Changing a minibinder against arsenate reductase

The target is an arsenate reductase from the Terrabacteria group, an enzyme that reduces arsenate to arsenite. The site is a surface of helices and adjoining loops, faced by a helical binder of 71 residues. All structures and binding outcomes here are computed, and none has been measured.

Target sequence: MKRVAFICVHNSCRSQMAEAFGRILGLGVMEAYSAGTETRPAINQDAVRIMKEIGVDMELLQKPKLLEDIPAVDIVVTMGCNVSCPLLPCQHREDWGLDDPSGKSDEEFRVVRNLIQAKMKDLLRRLESGAV

Starting binder: MTAKEFIKKFKKRLKEPGVDPEELGREIQEEILQSKFSKKEKIEILRELSKDIKGEAREALEKLAELLEDN

Predicted starting complex, target first:
């Protein structure tokens, strides 16, 4: 089973949503982690609310974490191009190129949430087939 | 513990006087999400327990079951 880290700057929004989808949808396929280079004290509350619309309460099991707070992983997924994270050794890296919805409308949060879900389903498919 | 034993345990707790359905709903979700139950078993547990719980906790369990079923 592959360990996957989802990374953004603050580990408060996009990477937390990705961890949640990975944990819930990836059981038996991946171990999902998330971290940031500069944490916030809490998960973005708009992200929390938007994920609750689909039955996911990220605050049950998740909190913002630094890169040093997660174990070594096999795969690193960055949420956008402007995150500098070359220090994590791993077997595979990819970037999902997601816009940062922080401070924007609920619809922009939903667009990003739905994109993360779609990219997660694709990643899970690639893991199950051995392509990654 | 089997899915049926899990369901029975929480149905009993939902009948206890003074139960906070929001708190118990969160506990159900946390335990299911950390469990080794299969996707099918998790859906069964969520749907059976949602029948006995009210309010926002019921909706949360139903939505989580729907998310698992659709993916």
């Amino acid at each position: 089973m592959k360990r996957v880290a989802f990374i953004c700057v603050h580990n408060s929004c996009r990477s937390q949503m990705a961890e949640a989808f990975g944990r819930i949808l990836g059981l038996g396929v991946m171990e999902a982690y998330s971290a940031g280079t500069e944490t916030r004290p809490a998960i973005n509350q708009d992200a929390v609310r938007i994920m609750k619309e689909i039955g996911v309460d990220m605050e049950l099991l998740q909190k913002p974490k630094l890169l040093e707070d997660i174990p070594a992983v096999d795969i690193v997924v960055t949420m956008g191009c402007n995150v500098s994270c070359p220090l994590l050794p791993c077997q595979h890296r990819e970037d999902w190129g997601l816009d940062d919805p922080s401070g924007k409308s609920d619809e922009e949060f939903r667009v990003v949430r739905n994109l993360i879900q779609a990219k997660m389903k694709d990643l899970l498919r690639r893991l199950e087939s051995g392509a990654v | 513990m089997t899915a049926k034993e899990f369901i029975k345990k929480f149905k009993k707790r939902l009948k206890e006087p003074g139960v906070d359905p929001e708190e118990l709903g969160r506990e159900i979700q946390e335990e299911i999400l950390q469990s080794k139950f299969s996707k099918k078993e998790k859906i069964e547990i969520l749907r059976e327990l949602s029948k006995d719980i009210k309010g926002e906790a019921r909706e949360a369990l139903e939505k989580l079951a729907e998310l698992l079923e659709d993916n």

In the starting model, the binder's second helix lies against target Ile24, Leu60 and Leu61, while its C-terminal end reaches target Ile24, Leu25 and Gln117. Each mutant makes one change to the parent, the best design so far. Residues belong to the binder unless marked as the target's.

1. Suppose Gln29 is changed to Asn. Would the binder become poorer? Prediction: Yes, far poorer. Gln29, in the second helix, rests against target Leu60. Asn keeps the amide but is one carbon shorter, and the mutant has no reliably modelled position on the target. Reach may matter here, as may Asn's weaker preference for helices.

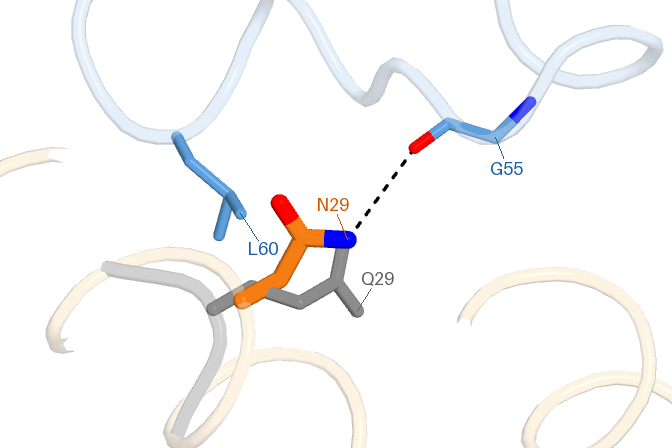
Gln29 to Asn near target Gly55 and Leu60, with the old side chain gray, the new one orange and target residues blue. The close-ups each come from a single predicted structure, whose polar contacts are dashed; the discussion ignores those that don't recur across predictions.

2. Does changing Lys63 to Gln gain or lose affinity? Prediction: It loses a great deal. Lys63, in the fourth helix, only grazes target residues 52 to 55. Gln hydrogen-bonds to the backbone of target Glu53 and packs against target Ile54, while Arg26 loses target Leu60. The local gains leave so large a drop unexplained.

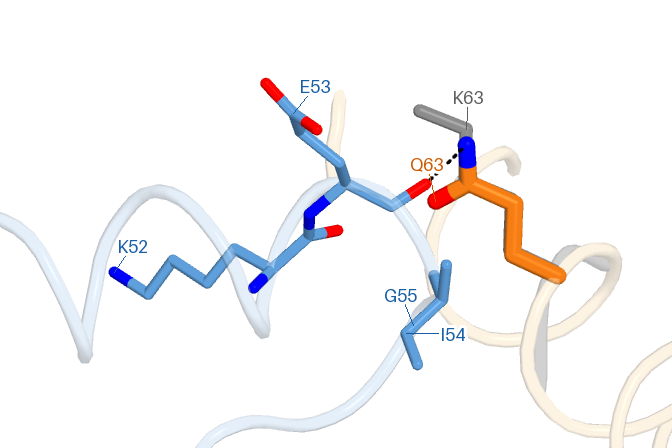
Lys63 to Gln beside target Lys52, Glu53, Ile54 and Gly55.

3. Should we worry that Lys42 to Met might wreck binding? Prediction: No, it should enhance it. In the third helix, Lys42 hardly reaches target Leu27, whereas Met packs against it, plausibly because an uncharged, oily tip suits leucine. Gln29 also gains hydrogen bonds to the backbone of target Gly55 and Asp57, and Leu67 meets target Leu25. This mutant becomes the parent.

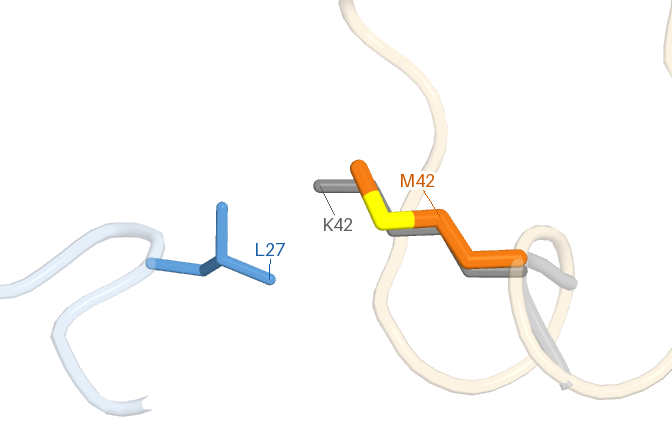
Lys42 to Met beside target Leu27.

4. If Glu30 were changed to Lys, would the binder be poorer? Prediction: No, better. In this parent, Glu30 of the second helix touches target Leu60, and Lys touches both that residue and target Leu61. The longer carbon chain may help, as may removing a negative charge from the helix that passes target Asp57. Lys30 is carried forward alongside Met42.

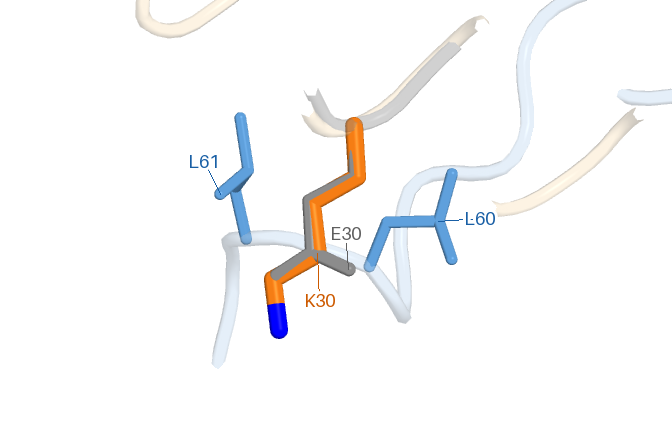
Glu30 to Lys beside target Leu60 and Leu61.

5. Is affinity gained or lost when Arg26 becomes Tyr? Prediction: Much is lost. Arg26 lies against target Leu60 from the second helix. Tyr only brushes that leucine, and Lys30 loses contact with it too. A rigid ring apparently cannot substitute for arginine's long, flexible, charged side chain.

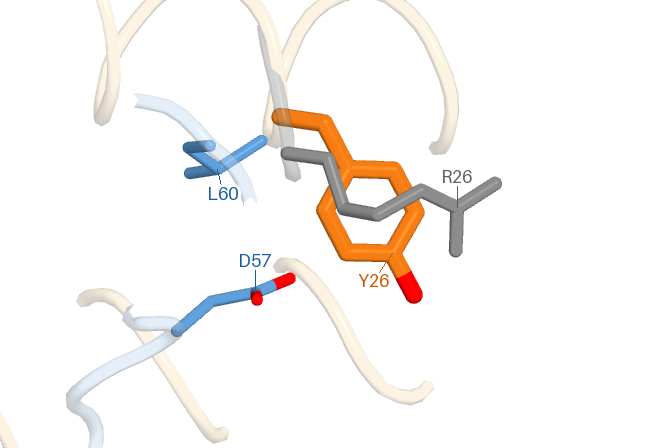
Arg26 to Tyr near target Asp57 and Leu60.

6. Is there reason to fear changing Leu68 to Ile? Prediction: No, binding seems unaffected. Both isomers pack against target Ile24 from the fourth helix, so the position of the branch appears unimportant. The parent keeps Leu.

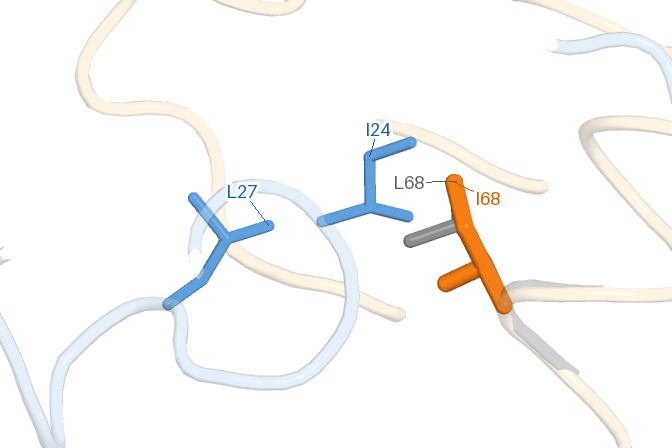
Leu68 to Ile near target Ile24 and Leu27.

7. Suppose Lys4 becomes Glu. Would binding be poorer? Prediction: No, about as good as before. This first-helix position makes no lasting contact with the target in either form, which probably explains why reversing its charge matters little. Lys4 stays.

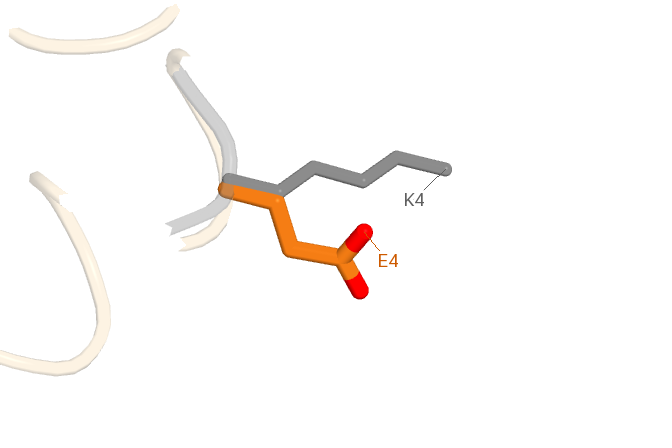
Lys4 to Glu, with no target residue close enough to be drawn.

8. Does the Leu33 to Phe mutant gain or lose affinity? Prediction: It loses affinity. From the second helix, Leu33 touches target Ile24 and Leu61. Phe keeps the isoleucine but trades the leucine for target Arg23, suggesting that a broad, flat ring fits this hydrophobic spot less well.

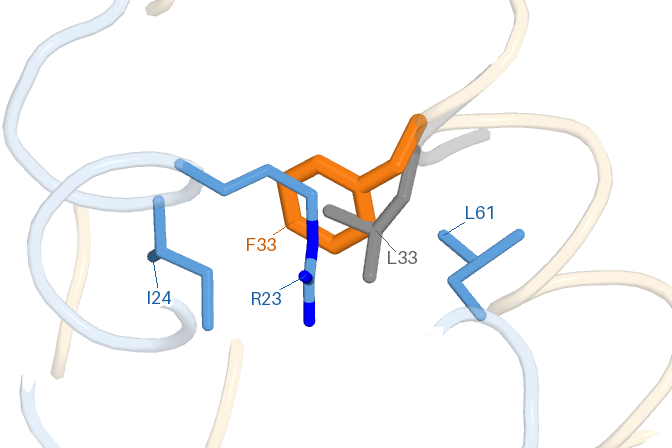
Leu33 to Phe among target Arg23, Ile24 and Leu61.

9. Might changing Lys39 to Ile damage binding? Prediction: Yes, binding worsens. Both side chains only skim target Leu27 from the third helix, so the contacts do not explain the loss. Unlike Met42, this hydrophobic replacement gains no packing in return for the charge it removes.

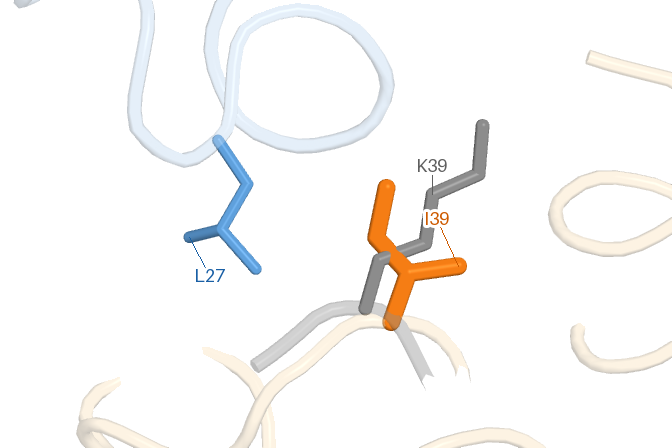
Lys39 to Ile near target Leu27.

10. With Gly25 changed to Arg, would the binder be poorer? Prediction: No, better. Gly25, in the second helix, has no persistent target contact. Arg packs against target Asp57 and forms a salt bridge with it, which seems to outweigh the nearby positive charge of target Lys52. Leu64 gains contact with target Gly55, while Gln29 loses its bond to target Asp57, and both Gln29 and Lys30 leave target Leu60. This mutant is the new parent.

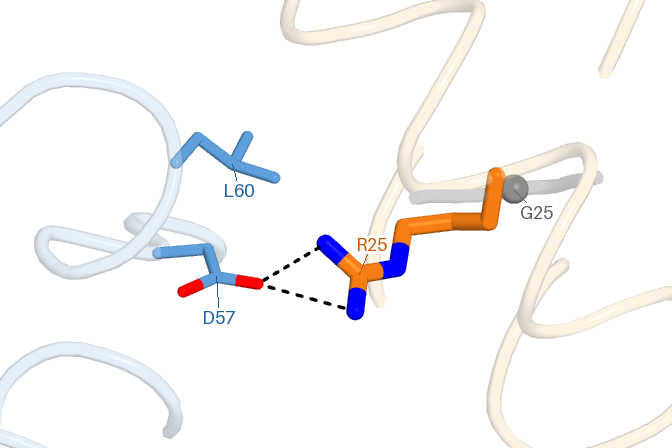
Gly25 to Arg near target Asp57 and Leu60.

11. Does Leu67 to Trp raise or lower affinity? Prediction: Neither; affinity is roughly conserved. Leu67, in the fourth helix, touches target Ile54. Trp also covers target Phe21, Ile24, Leu25 and Gln117, hydrogen-bonding to the last, and Leu33 gains target Arg23 and Ile24. However, Lys63 leaves target Ile54, and Arg25 keeps its salt bridge but loses its packing on target Asp57. Gains and losses may cancel, and Leu67 is retained.

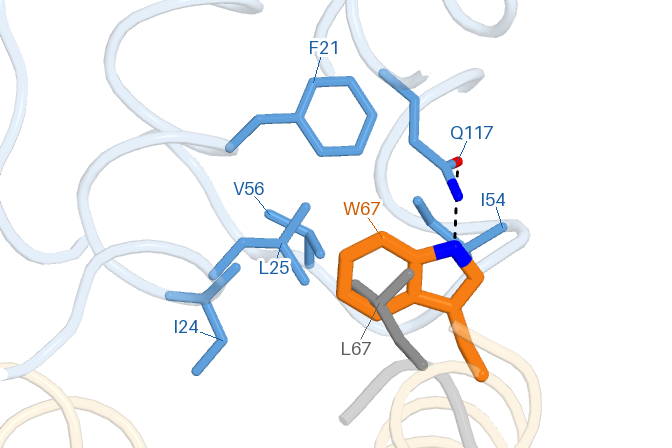
Leu67 to Trp among target Phe21, Ile24, Leu25, Ile54 and Gln117.

12. Should a change of Lys30 to Phe worry us? Prediction: No, it seems to leave binding alone. Lys30 now touches only target Leu61. Phe adds target Leu60, and Leu67 picks up target Leu25, yet the extra hydrophobic contact brings no clear benefit. The parent is unchanged.

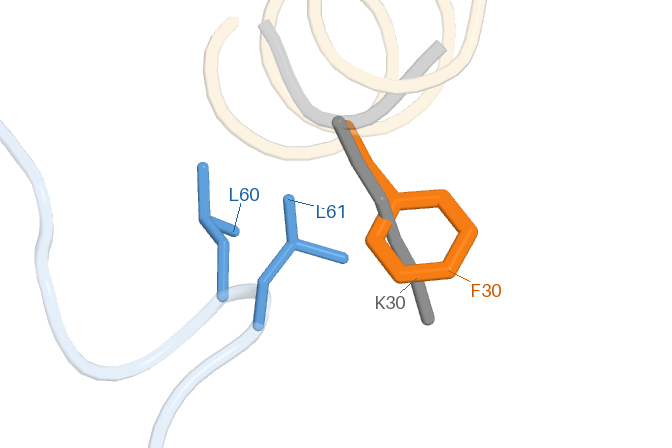
Lys30 to Phe beside target Leu60 and Leu61.

13. Suppose Gln29 is changed to Arg. Would the binder become poorer? Prediction: Yes, much poorer. Arg preserves the hydrogen bond to the backbone of target Gly55 and adds packing on target Val56 and Asp57. Lys30 and Leu33 gain contacts too, but Arg25 loses target Asp57, salt bridge included. The two arginines may compete for one spot. With Asn also disfavored, Gln's particular length and neutral amide appear well matched to this loop.

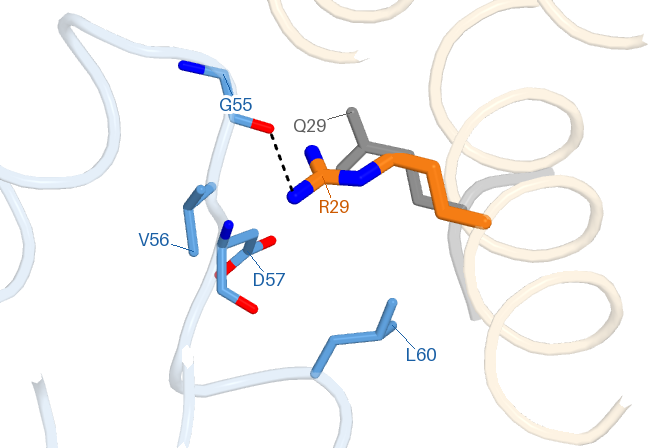
Gln29 to Arg near target Gly55, Val56, Asp57 and Leu60.

14. Is affinity gained or lost with Lys63 changed to His? Prediction: Neither, to any clear extent. Lys63 now packs against target Ile54. His does so too and hydrogen-bonds to the backbone of target Glu53, while Leu67 gains target Leu25. Gln made the same local contacts in an earlier parent and fared far worse, so they cannot account for both outcomes. Lys63 remains.

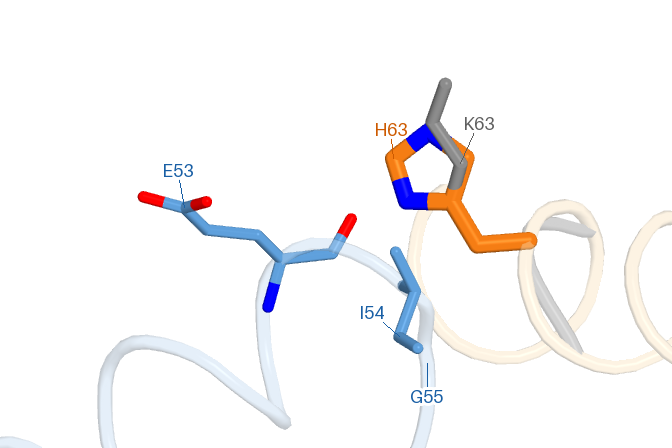
Lys63 to His beside target Glu53, Ile54 and Gly55.

15. Should we be concerned about changing Arg25 to Phe? Prediction: Yes, binding weakens. Phe cannot form the salt bridge with target Asp57 and merely grazes target Gly55. Gln29 recovers its contacts with target Asp57 and Leu60, and Leu33 reaches target Arg23, but these apparently do not make up for the charge pair.

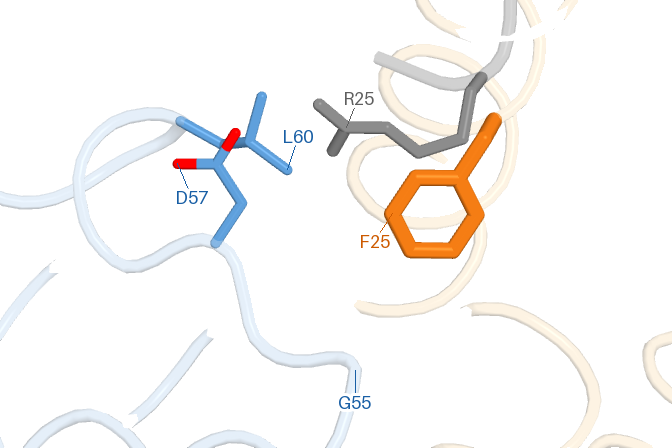
Arg25 to Phe near target Gly55, Asp57 and Leu60.

16. If Leu68 were changed to Ala, would binding be poorer? Prediction: No, much the same. Ala gives up target Ile24 and only brushes target Leu25. Meanwhile Leu33 picks up target Arg23 and Ile24, Lys63 bonds to the backbone of target Glu53, and Arg25 is no longer close to target Lys52. Either these shifts compensate or position 68 contributes little. Leu68 is kept.

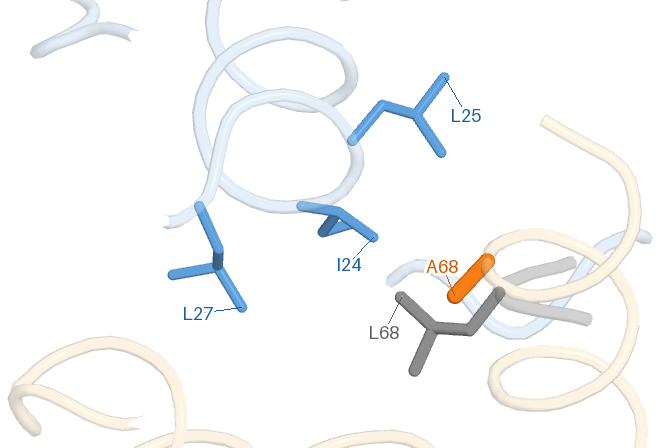
Leu68 to Ala near target Ile24, Leu25 and Leu27.

17. Does the Lys30 to Ser mutant gain or lose affinity? Prediction: Neither; affinity holds about steady. Ser scarcely reaches target Leu60 or Leu61, though Asn71 gains a hydrogen bond to target Lys121. Since Lys, Phe and Ser perform alike, the earlier gain probably owes more to removing Glu than to packing or positive charge. The parent keeps Lys.

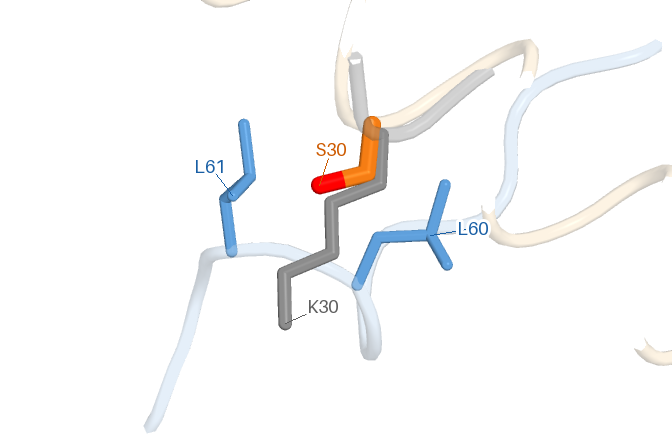
Lys30 to Ser near target Leu60 and Leu61.

18. Could changing Arg25 to Leu harm binding? Prediction: Yes, binding declines. Leu loses the salt bridge to target Asp57 and finds no stable partner, although Gln29 regains target Leu60 and Leu33 reaches target Arg23 and Ile24. Gly, Phe and Leu all trail Arg, which points to its charge, more than bulk or helix stability, as the benefit.

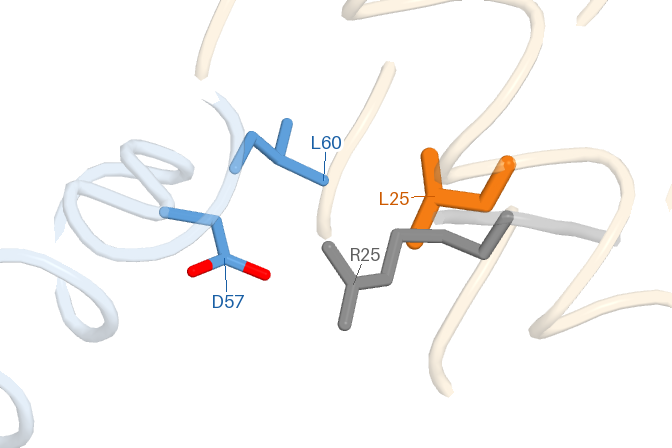
Arg25 to Leu near target Asp57 and Leu60.

19. Suppose Leu33 becomes Tyr. Would the binder be poorer? Prediction: Yes, poorer. Tyr retains Leu33's contact with target Leu61 and adds target Arg23 and Ile24, but Arg25 loses its packing on target Asp57. Both aromatics fall short whether or not they keep target Leu61, so ring bulk may disturb how the second helix sits. Leu33 stays.

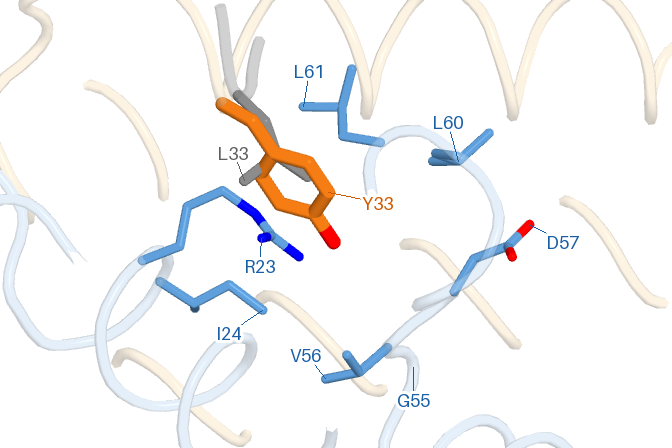
Leu33 to Tyr near target Arg23, Ile24, Asp57 and Leu61.

The best design overall is mutant 10, which combines Lys42 to Met, Glu30 to Lys and Gly25 to Arg. It is predicted to bind far better than the starting design, with a confidently modelled interface.

Final binder: MTAKEFIKKFKKRLKEPGVDPEELRREIQKEILQSKFSKKEMIEILRELSKDIKGEAREALEKLAELLEDN

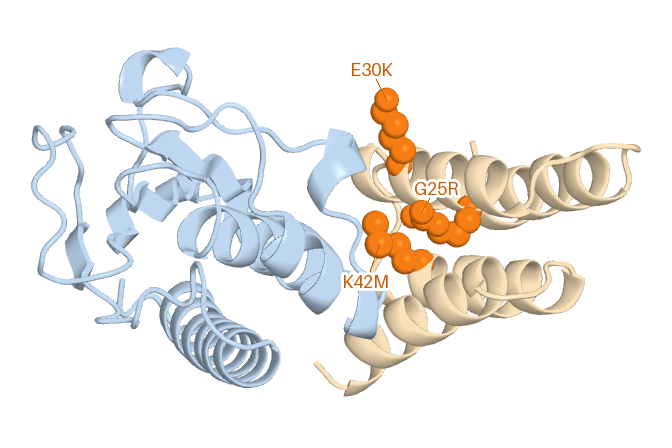
The final complex, with the target pale blue, the binder pale orange and the side chains that differ from the start as orange spheres.

The predictions favor a second helix fitted closely to the target's surface from Gly55 to Leu61. That means Arg25 paired with target Asp57, Arg26 against target Leu60, Gln29 bonded to the backbone of target Gly55, and a compact Leu33 against target Leu61. They also favor a flexible, hydrophobic Met42 on target Leu27. Gln34, Leu64 and Asn71 contact the target too, but are never varied.

There is more latitude at position 30, where Lys, Phe and Ser are comparable, and in the fourth helix, which accepts His63, Trp67, and Ile or Ala at 68. The predictions argue against Glu30, Ile39, Gln63, aromatics at 26 or 33, hydrophobic replacements for Arg25, and Asn or Arg at 29. On this target, extra contacts alone do not reliably improve predicted binding, especially when they disturb those the second helix already makes.